Target, an addiction module toxin of the RelE/StbE family from Bacillaceae: MVELRWSLLAAEDLENICLYIEKDSGRYARIIAQEIVGMVDSIPAFPYSGRMVPKYNSEFIREKIIKSYRVIYRIHEEYIEVVRILHQSKQLKDNLEE

Starting nanobody: QVQLVESGGGLVQTGGSLRLSCAASGRLFYLYAFGWFRQAPGKEREFVSSILALNGRTFYANSVKGRFTISRDNAKNTVYLQMNSLKAEDTAVYYCAASRGLGSRLIRPEDYAYWGQGTQVTVSS

Computed backbone of the complex, before any changes:
């Protein structure tokens, strides 16, 4: 079974998303967090089901979308790493972490 | 940052029950995983139980399975440890710990960044 890891940046992205939403609704912030983490937990079953991110030109850097959020992950030989969680309107910059 | 305060410790007879509470302060309680550890005099701190963020999965040391139950109340920002069928060997200082870690069992002390000051549990015959 392929291990799932969260980068520090991805964990911080999730925290910031929750802090932003909590300005309006703490209940909705928790629901969104649960949905994002639930989708992320499903990635190891079908790692290549996410779309390639064209900017990085690598079949090992994939994305999946849930609600308005892009979850960007990298496939390694023995683990999968969640790298970023971005709102769909944001562009990914050259600041991916390994 | 989160601050943790344990309560509910005390003296109890063998076979009795006790419920520990861990009040967490700070934001985003639901994104934290929590663990209970204990330390008897002259021994190393040992894992008792953990509960993961969001999905609520729980893990238990073999020595407490079936007797202890960890739970969390997101509305009250509180973690609980229900201890039943207590034995003398359960006597220890019990510590609550918190981690931002996602997707692991969180059974080692090194997995936790935040610790309470502890509450004494004494089981007498």
């Amino acid at each position: 079974m392929v291990e799932l890891r969260w980068s520090l940046l991805a964990a911080e992205d999730l925290e910031n998303i929750c802090l932003y939403i909590e300005k309006d609704s703490g209940r909705y912030a928790r629901i969104i967090a649960q949905e994002i983490v639930g989708m992320v937990d499903s990635i190891p079953a079908f790692p290549y089901s996410g779309r390639m991110v064209p900017k990085y030109n690598s079949e090992f850097i994939r994305e999946k979308i849930i609600k308005s959020y892009r979850v960007i992950y990298r496939i390694h030989e023995e683990y999968i790493e969640v790298v970023r969680i971005l709102h769909q309107s944001k562009q990914l910059k050259d600041n991916l972490e390994e | 940052q989160v601050q943790l305060v344990e309560s509910g410790g005390g003296l109890v007879q063998t076979g009795g029950s006790l419920r520990l509470s861990c009040a967490a302060s700070g934001r985003l309680f639901y994104l934290y995983a929590f663990g209970w550890f204990r330390q008897a005099p002259g021994k190393e701190r040992e894992f008792v139980s953990s509960i993961l963020a969001l999905n609520g999965r729980t893990f238990y040391a073999n020595s407490v399975k079936g007797r202890f139950t960890i739970s969390r109340d997101n509305a009250k920002n509180t973690v609980y440890l229900q201890m039943n069928s207590l034995k003398a060997e359960d006597t220890a200082v019990y510590y609550c710990a918190a981690s931002r870690g996602l997707g692991s069992r969180l059974i080692r002390p090194e997995d936790y960044a935040y610790w309470g000051q502890g509450t004494q549990v004494t089981v007498s015959s």

The site spans a helical face of the target, including E15, C18, L19, E22, A33 and V37, and the strand from L4 to W6. Numbering runs sequentially along each chain, without an antibody scheme. All structures and binding effects here are computed and would need confirming by experiment. Each variant makes replacements in the nanobody and is compared with the template, the best design so far.

Q: In CDR1, L28 rests against target E15, C18 and L19, while Y30 lies against target C18 and R30 and hydrogen-bonds to E22. What does L28M+Y30V do?

A: It is far inferior by the score, and no reliable complex emerges. Valine lacks tyrosine's ring and hydroxyl, and methionine is more flexible than leucine, but their effects cannot be separated here.

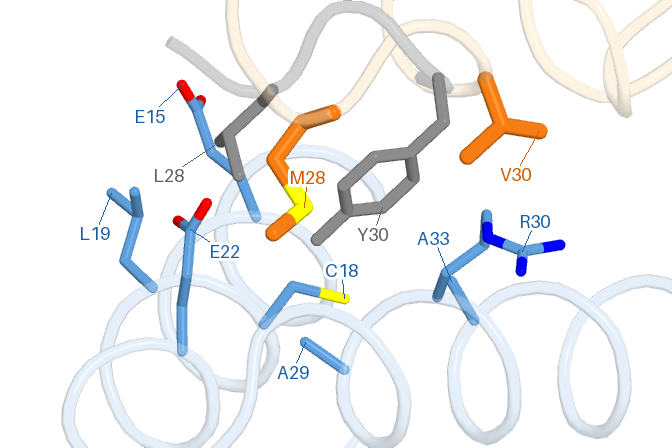
L28M+Y30V near target C18, L19 and E22, with old side chains gray, new ones orange and target residues blue. The close-ups each come from a single predicted structure, whose polar contacts are dashed; the discussion ignores those that don't recur across predictions.

Q: What about L28N alone, at the leucine touching target E15, C18 and L19?

A: This is predicted to be very harmful, leaving the binding mode uncertain. A small polar amide is probably a poor partner for the nonpolar surface of C18 and L19.

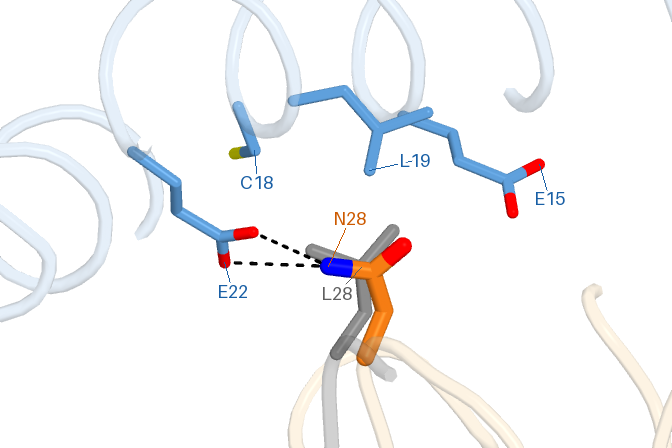
L28N beside target E15, C18 and L19.

Q: Y30 meets target C18, R30 and E22. How does Y30I fare?

A: It is computed to be strongly unfavorable, with no dependable placement on the target. Isoleucine cannot hydrogen-bond to E22, and the result suggests that hydrophobicity alone is insufficient.

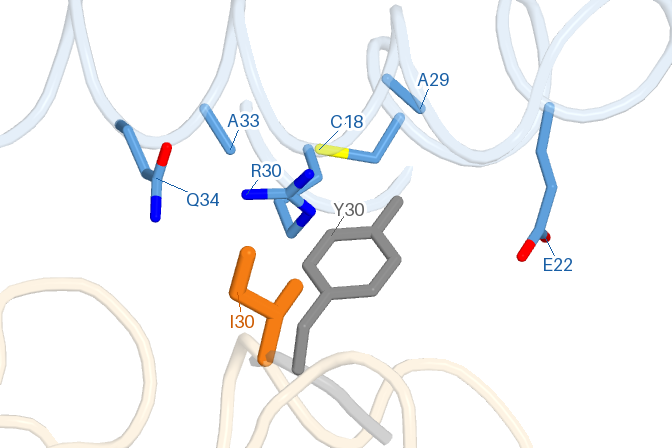
Y30I near target C18, E22 and R30.

Q: And Y30Q, at the same tyrosine that hydrogen-bonds to target E22?

A: The variant is much inferior by the score, and its docking is unresolved. Glutamine can donate hydrogen bonds, but likely lacks the reach and broad, rigid face of tyrosine.

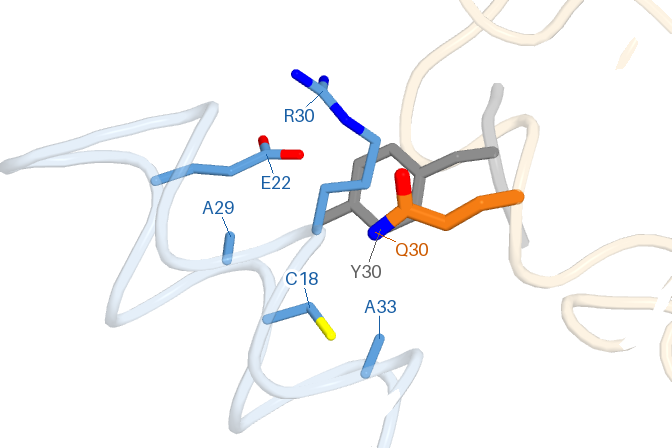
Y30Q near target C18, E22 and R30.

Q: In CDR3, R100 forms a salt bridge with target E15, and L102 leans on target W6. What follows from R100N+L102V?

A: The pair is predicted to be harmful. V102 still touches W6, but N100 only grazes A11 and E15. The lost salt bridge is a plausible cause, though the smaller valine may contribute.

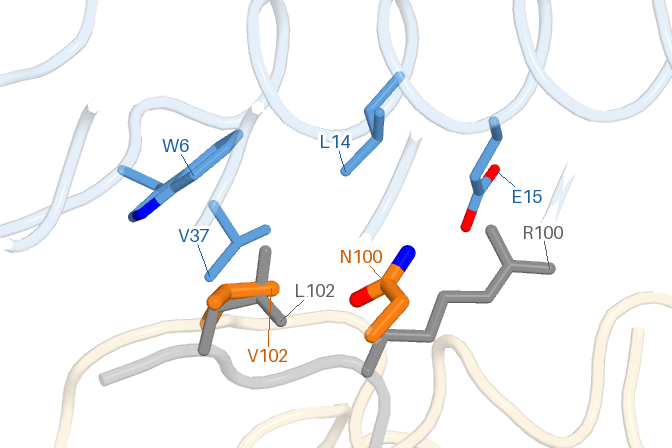
R100N+L102V with target W6, L14, E15 and V37.

Q: What happens with R100K, at the arginine paired with target E15?

A: It is predicted to be harmless but brings no clear gain, so the template stays. K100 keeps the salt bridge, suggesting that either long, positively charged side chain serves.

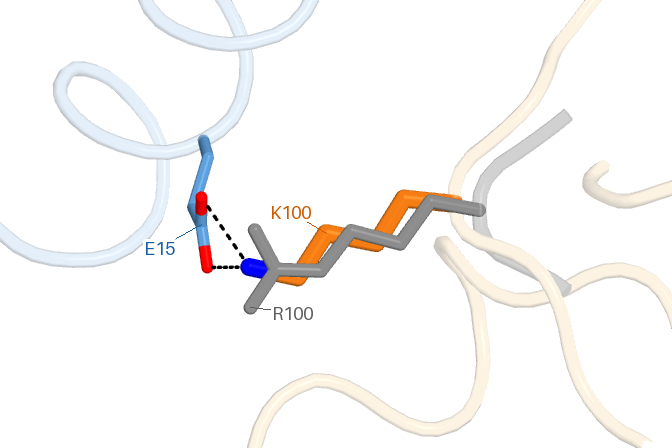
R100K with target E15.

Q: How does R100F compare, again at the partner of target E15?

A: The replacement is computed to be highly unfavorable, and the complex cannot be modelled with confidence. Phenylalanine offers the acidic E15 neither a charge nor a hydrogen bond, which likely matters.

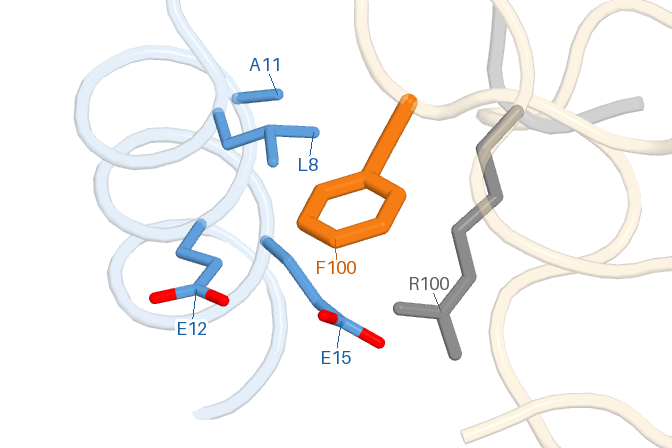
R100F near target A11, E12 and E15.

Q: L54 in CDR2 sits on target A33, Q34 and V37. What is the effect of L54D?

A: It is inferior by the score. D54 makes no lasting contact, and nanobody Y30 loses target C18, although nanobody Y32 gains a hydrogen bond to target E15. A carboxylate probably fits this largely nonpolar patch badly.

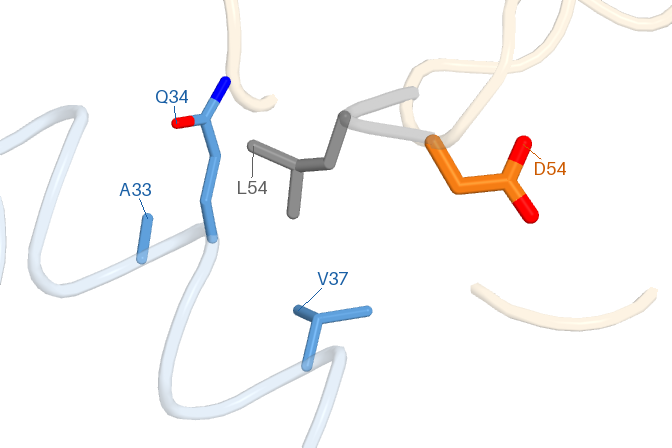
L54D beside target A33, Q34 and V37.

Q: Back at L28, which covers target E15, C18 and L19, what does L28H give?

A: A large loss is predicted, with no trustworthy binding geometry. Like asparagine, histidine is more polar than leucine and differently shaped, and either feature may spoil the fit.

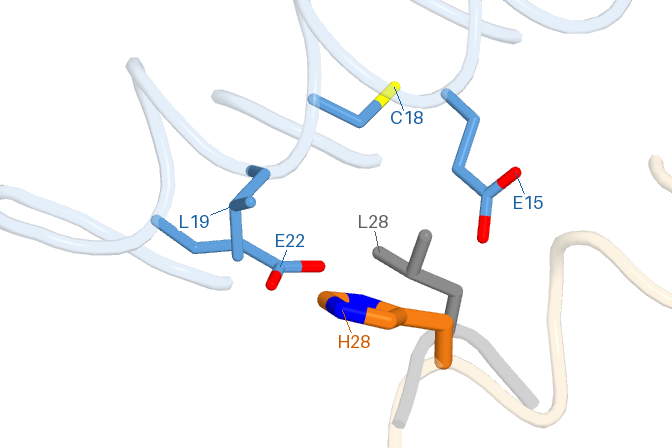
L28H beside target E15, C18 and L19.

Q: What comes of R100Y, at the salt bridge to target E15?

A: It is far inferior by the score. Y100 lies against A11 and E15 and hydrogen-bonds to E15, while nanobody L31 loses its contact with E15. A neutral hydrogen bond apparently cannot stand in for the charge pair, and the bulky ring may disturb its neighbors.

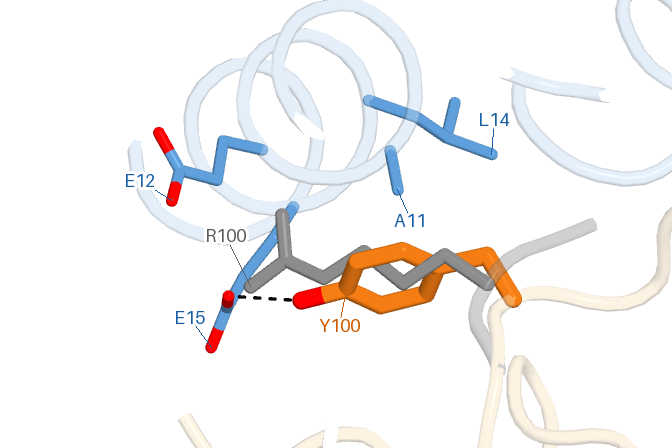
R100Y near target A11 and E15, with the old binder laid onto the new pose.

Q: L102 touches target W6. How does L102F turn out?

A: It is computed to be favorable and becomes the template. F102 contacts W6, L14 and V37, and its backbone hydrogen-bonds to W6. The larger ring seems to fill a hydrophobic space between the target's strand and helices.

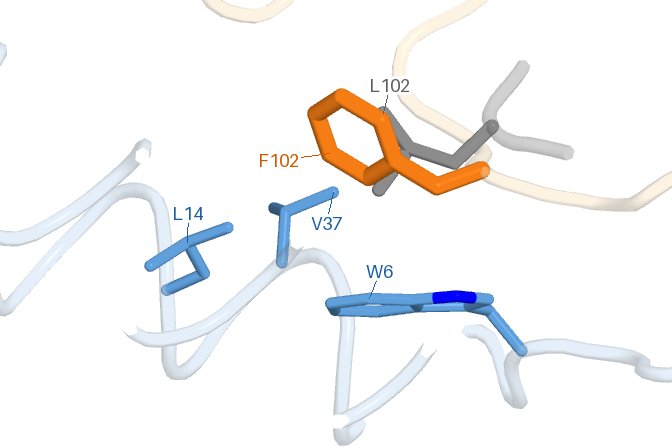
L102F with target W6, L14 and V37.

Q: L54 lies on target A33, Q34 and V37, and G103 in CDR3 only brushes target L4. What does L54I+G103D do?

A: The variant is far superior by the score, and both replacements carry forward. I54 retains A33 and Q34 and adds a hydrogen bond from its backbone to Q34. D103 lies against target R5 and hydrogen-bonds to the W6 backbone. Nanobody S104 now contacts target L4 and bonds to its backbone through both main chain and side chain, while F102 gives up L14. Closer pairing of CDR3 with the strand may explain the gain, but neither replacement is tested alone.

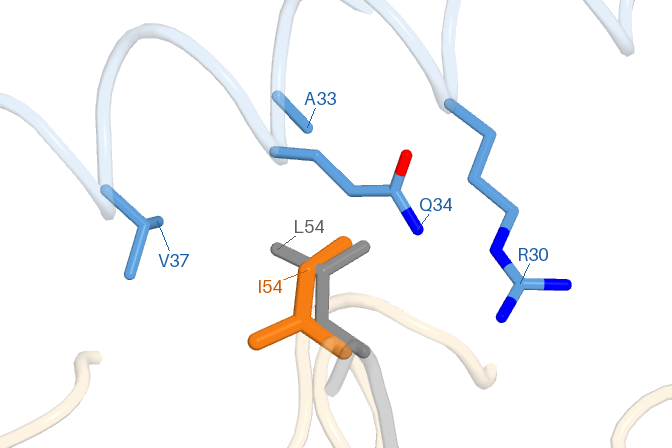
L54I beside target A33, Q34 and V37.

Q: F102 now contacts target W6 and V37, and S104 hydrogen-bonds to target L4. What about F102H+S104D?

A: Together they are predicted to be harmful. H102 touches W6 and L14 but loses V37 and the backbone bond, and D104 hardly reaches L4. Nanobody R100 gains target E12, while Y30 loses target A33. Either the more polar ring or the loss of serine's hydroxyl could be responsible.

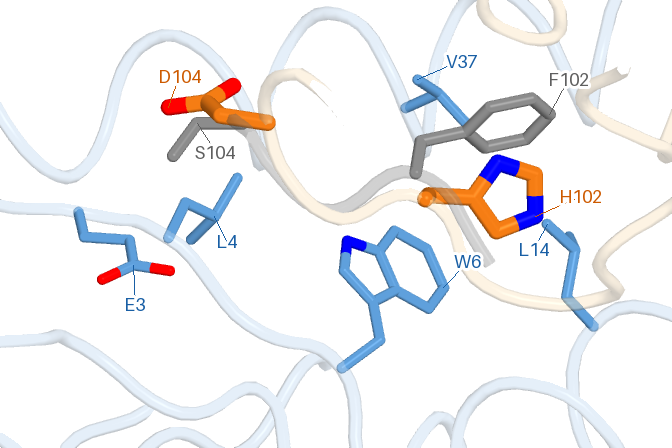
F102H+S104D near target L4, W6, L14 and V37.

Q: S104 bonds to the target L4 backbone, and R105 rests on target E3. How does S104T+R105Y fare?

A: It is about level by the score and is not adopted. T104 preserves the hydrogen bonds to L4, probably because it also has a short hydroxyl side chain. Both new residues touch E3, and a positive charge at 105 appears dispensable in this pairing.

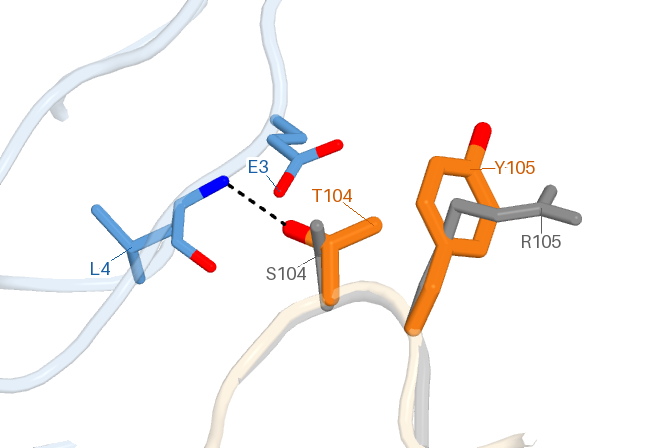
S104T+R105Y with target E3 and L4.

Q: In the template, L28 touches target E15, L19 and E22, and S104 pairs with target L4. What is the result of L28T+S104G?

A: This is computed to be unfavorable. T28 keeps only L19 and G104 has no stable contact, though F102 regains target L14. Reduced packing at 28 and a looser hold on the strand may both play a part.

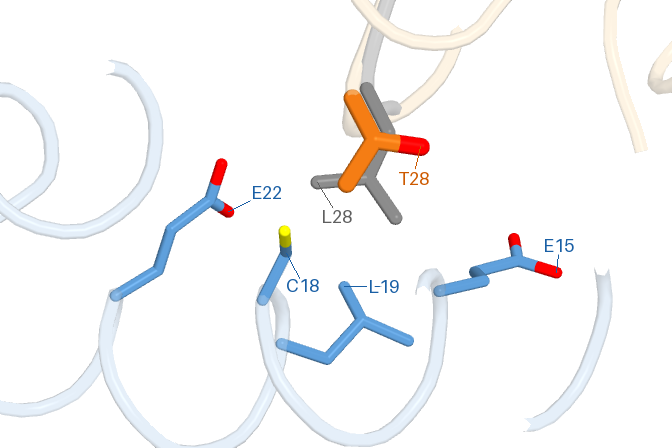
L28T beside target E15, L19 and E22.

Q: Y30 now lies across target C18, A29, R30 and A33, still bonded to E22. What does Y30A do?

A: It is predicted to be severely harmful, and no convincing complex is found. A methyl group can supply neither the broad packing nor the hydrogen bond, which supports the view that Y30 is an anchor.

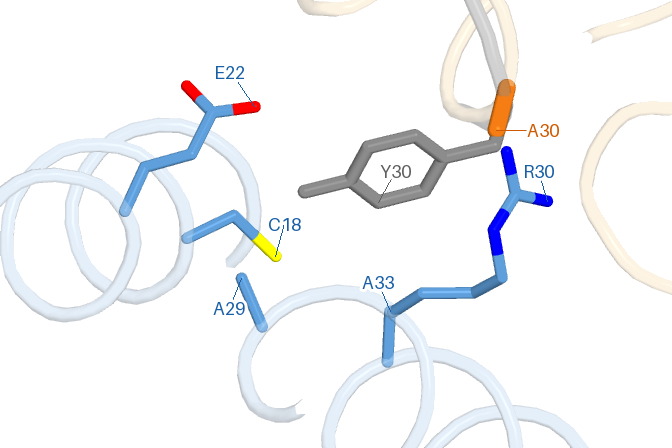
Y30A near target C18, E22, A29, R30 and A33.

Q: And S104R, at the serine hydrogen-bonded to target L4?

A: By the score it is inferior. R104 makes no persistent contact, and F102 again picks up target L14. As with aspartate and glycine, the bonds to L4 vanish, suggesting that a small hydroxyl side chain holds the loop against the strand.

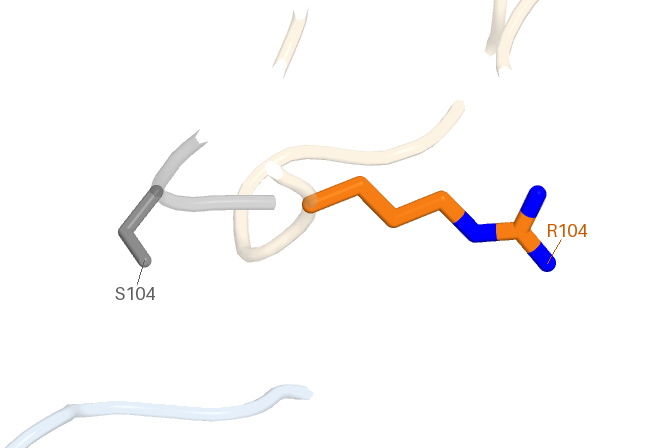
S104R, with the old binder laid onto the new pose and no target residue close enough to draw.

Q: L52 in CDR2 has no consistent contact with the target. What happens with L52R?

A: It is predicted to be helpful and becomes the template. R52 forms a salt bridge with target D41, its length and charge apparently engaging an acid that leucine leaves unused.

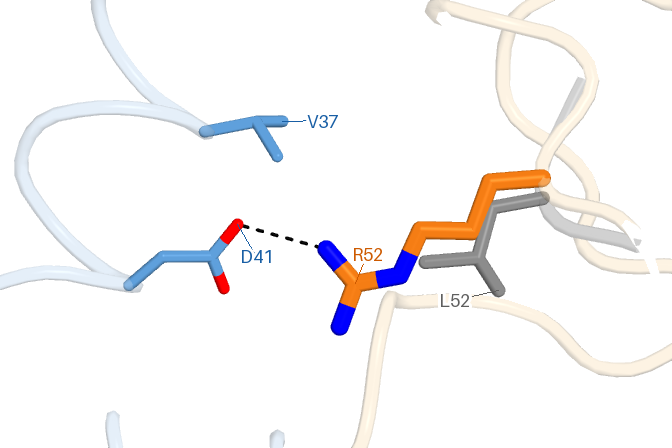
L52R with target V37 and D41.

The best design overall carries L52R+L54I+L102F+G103D. It is far superior to the start by the score, and its interface is predicted with confidence.

Final nanobody: QVQLVESGGGLVQTGGSLRLSCAASGRLFYLYAFGWFRQAPGKEREFVSSIRAINGRTFYANSVKGRFTISRDNAKNTVYLQMNSLKAEDTAVYYCAASRGFDSRLIRPEDYAYWGQGTQVTVSS

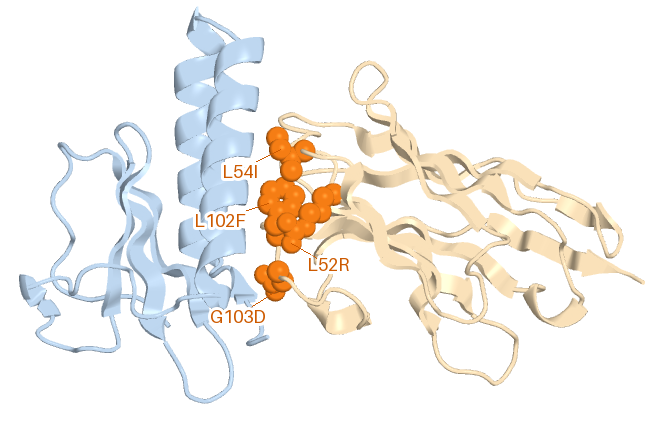
The final complex, with the target pale blue, the nanobody pale orange and side chains that differ from the start as orange spheres.

For this target, the predictions favor nonpolar packing flanked by positive charges. In CDR1, they favor leucine at 28 against target L19 and tyrosine at 30, spanning target C18 to A33 and bonding to E22. Nanobody R27 also pairs with target E22 and L31 covers target L14, E15 and C18, though neither is varied. Target E15 prefers arginine or lysine at 100, target D41 suits arginine at 52, and the patch around target A33 suits a branched nonpolar residue at 54.

Along the target strand, the predictions favor phenylalanine at 102 against W6 and serine or threonine at 104 against L4, with aspartate at 103 supported only alongside L54I. They count against replacing Y30, polar residues at 28, an acid at 54, uncharged residues at 100 and losing the hydroxyl at 104.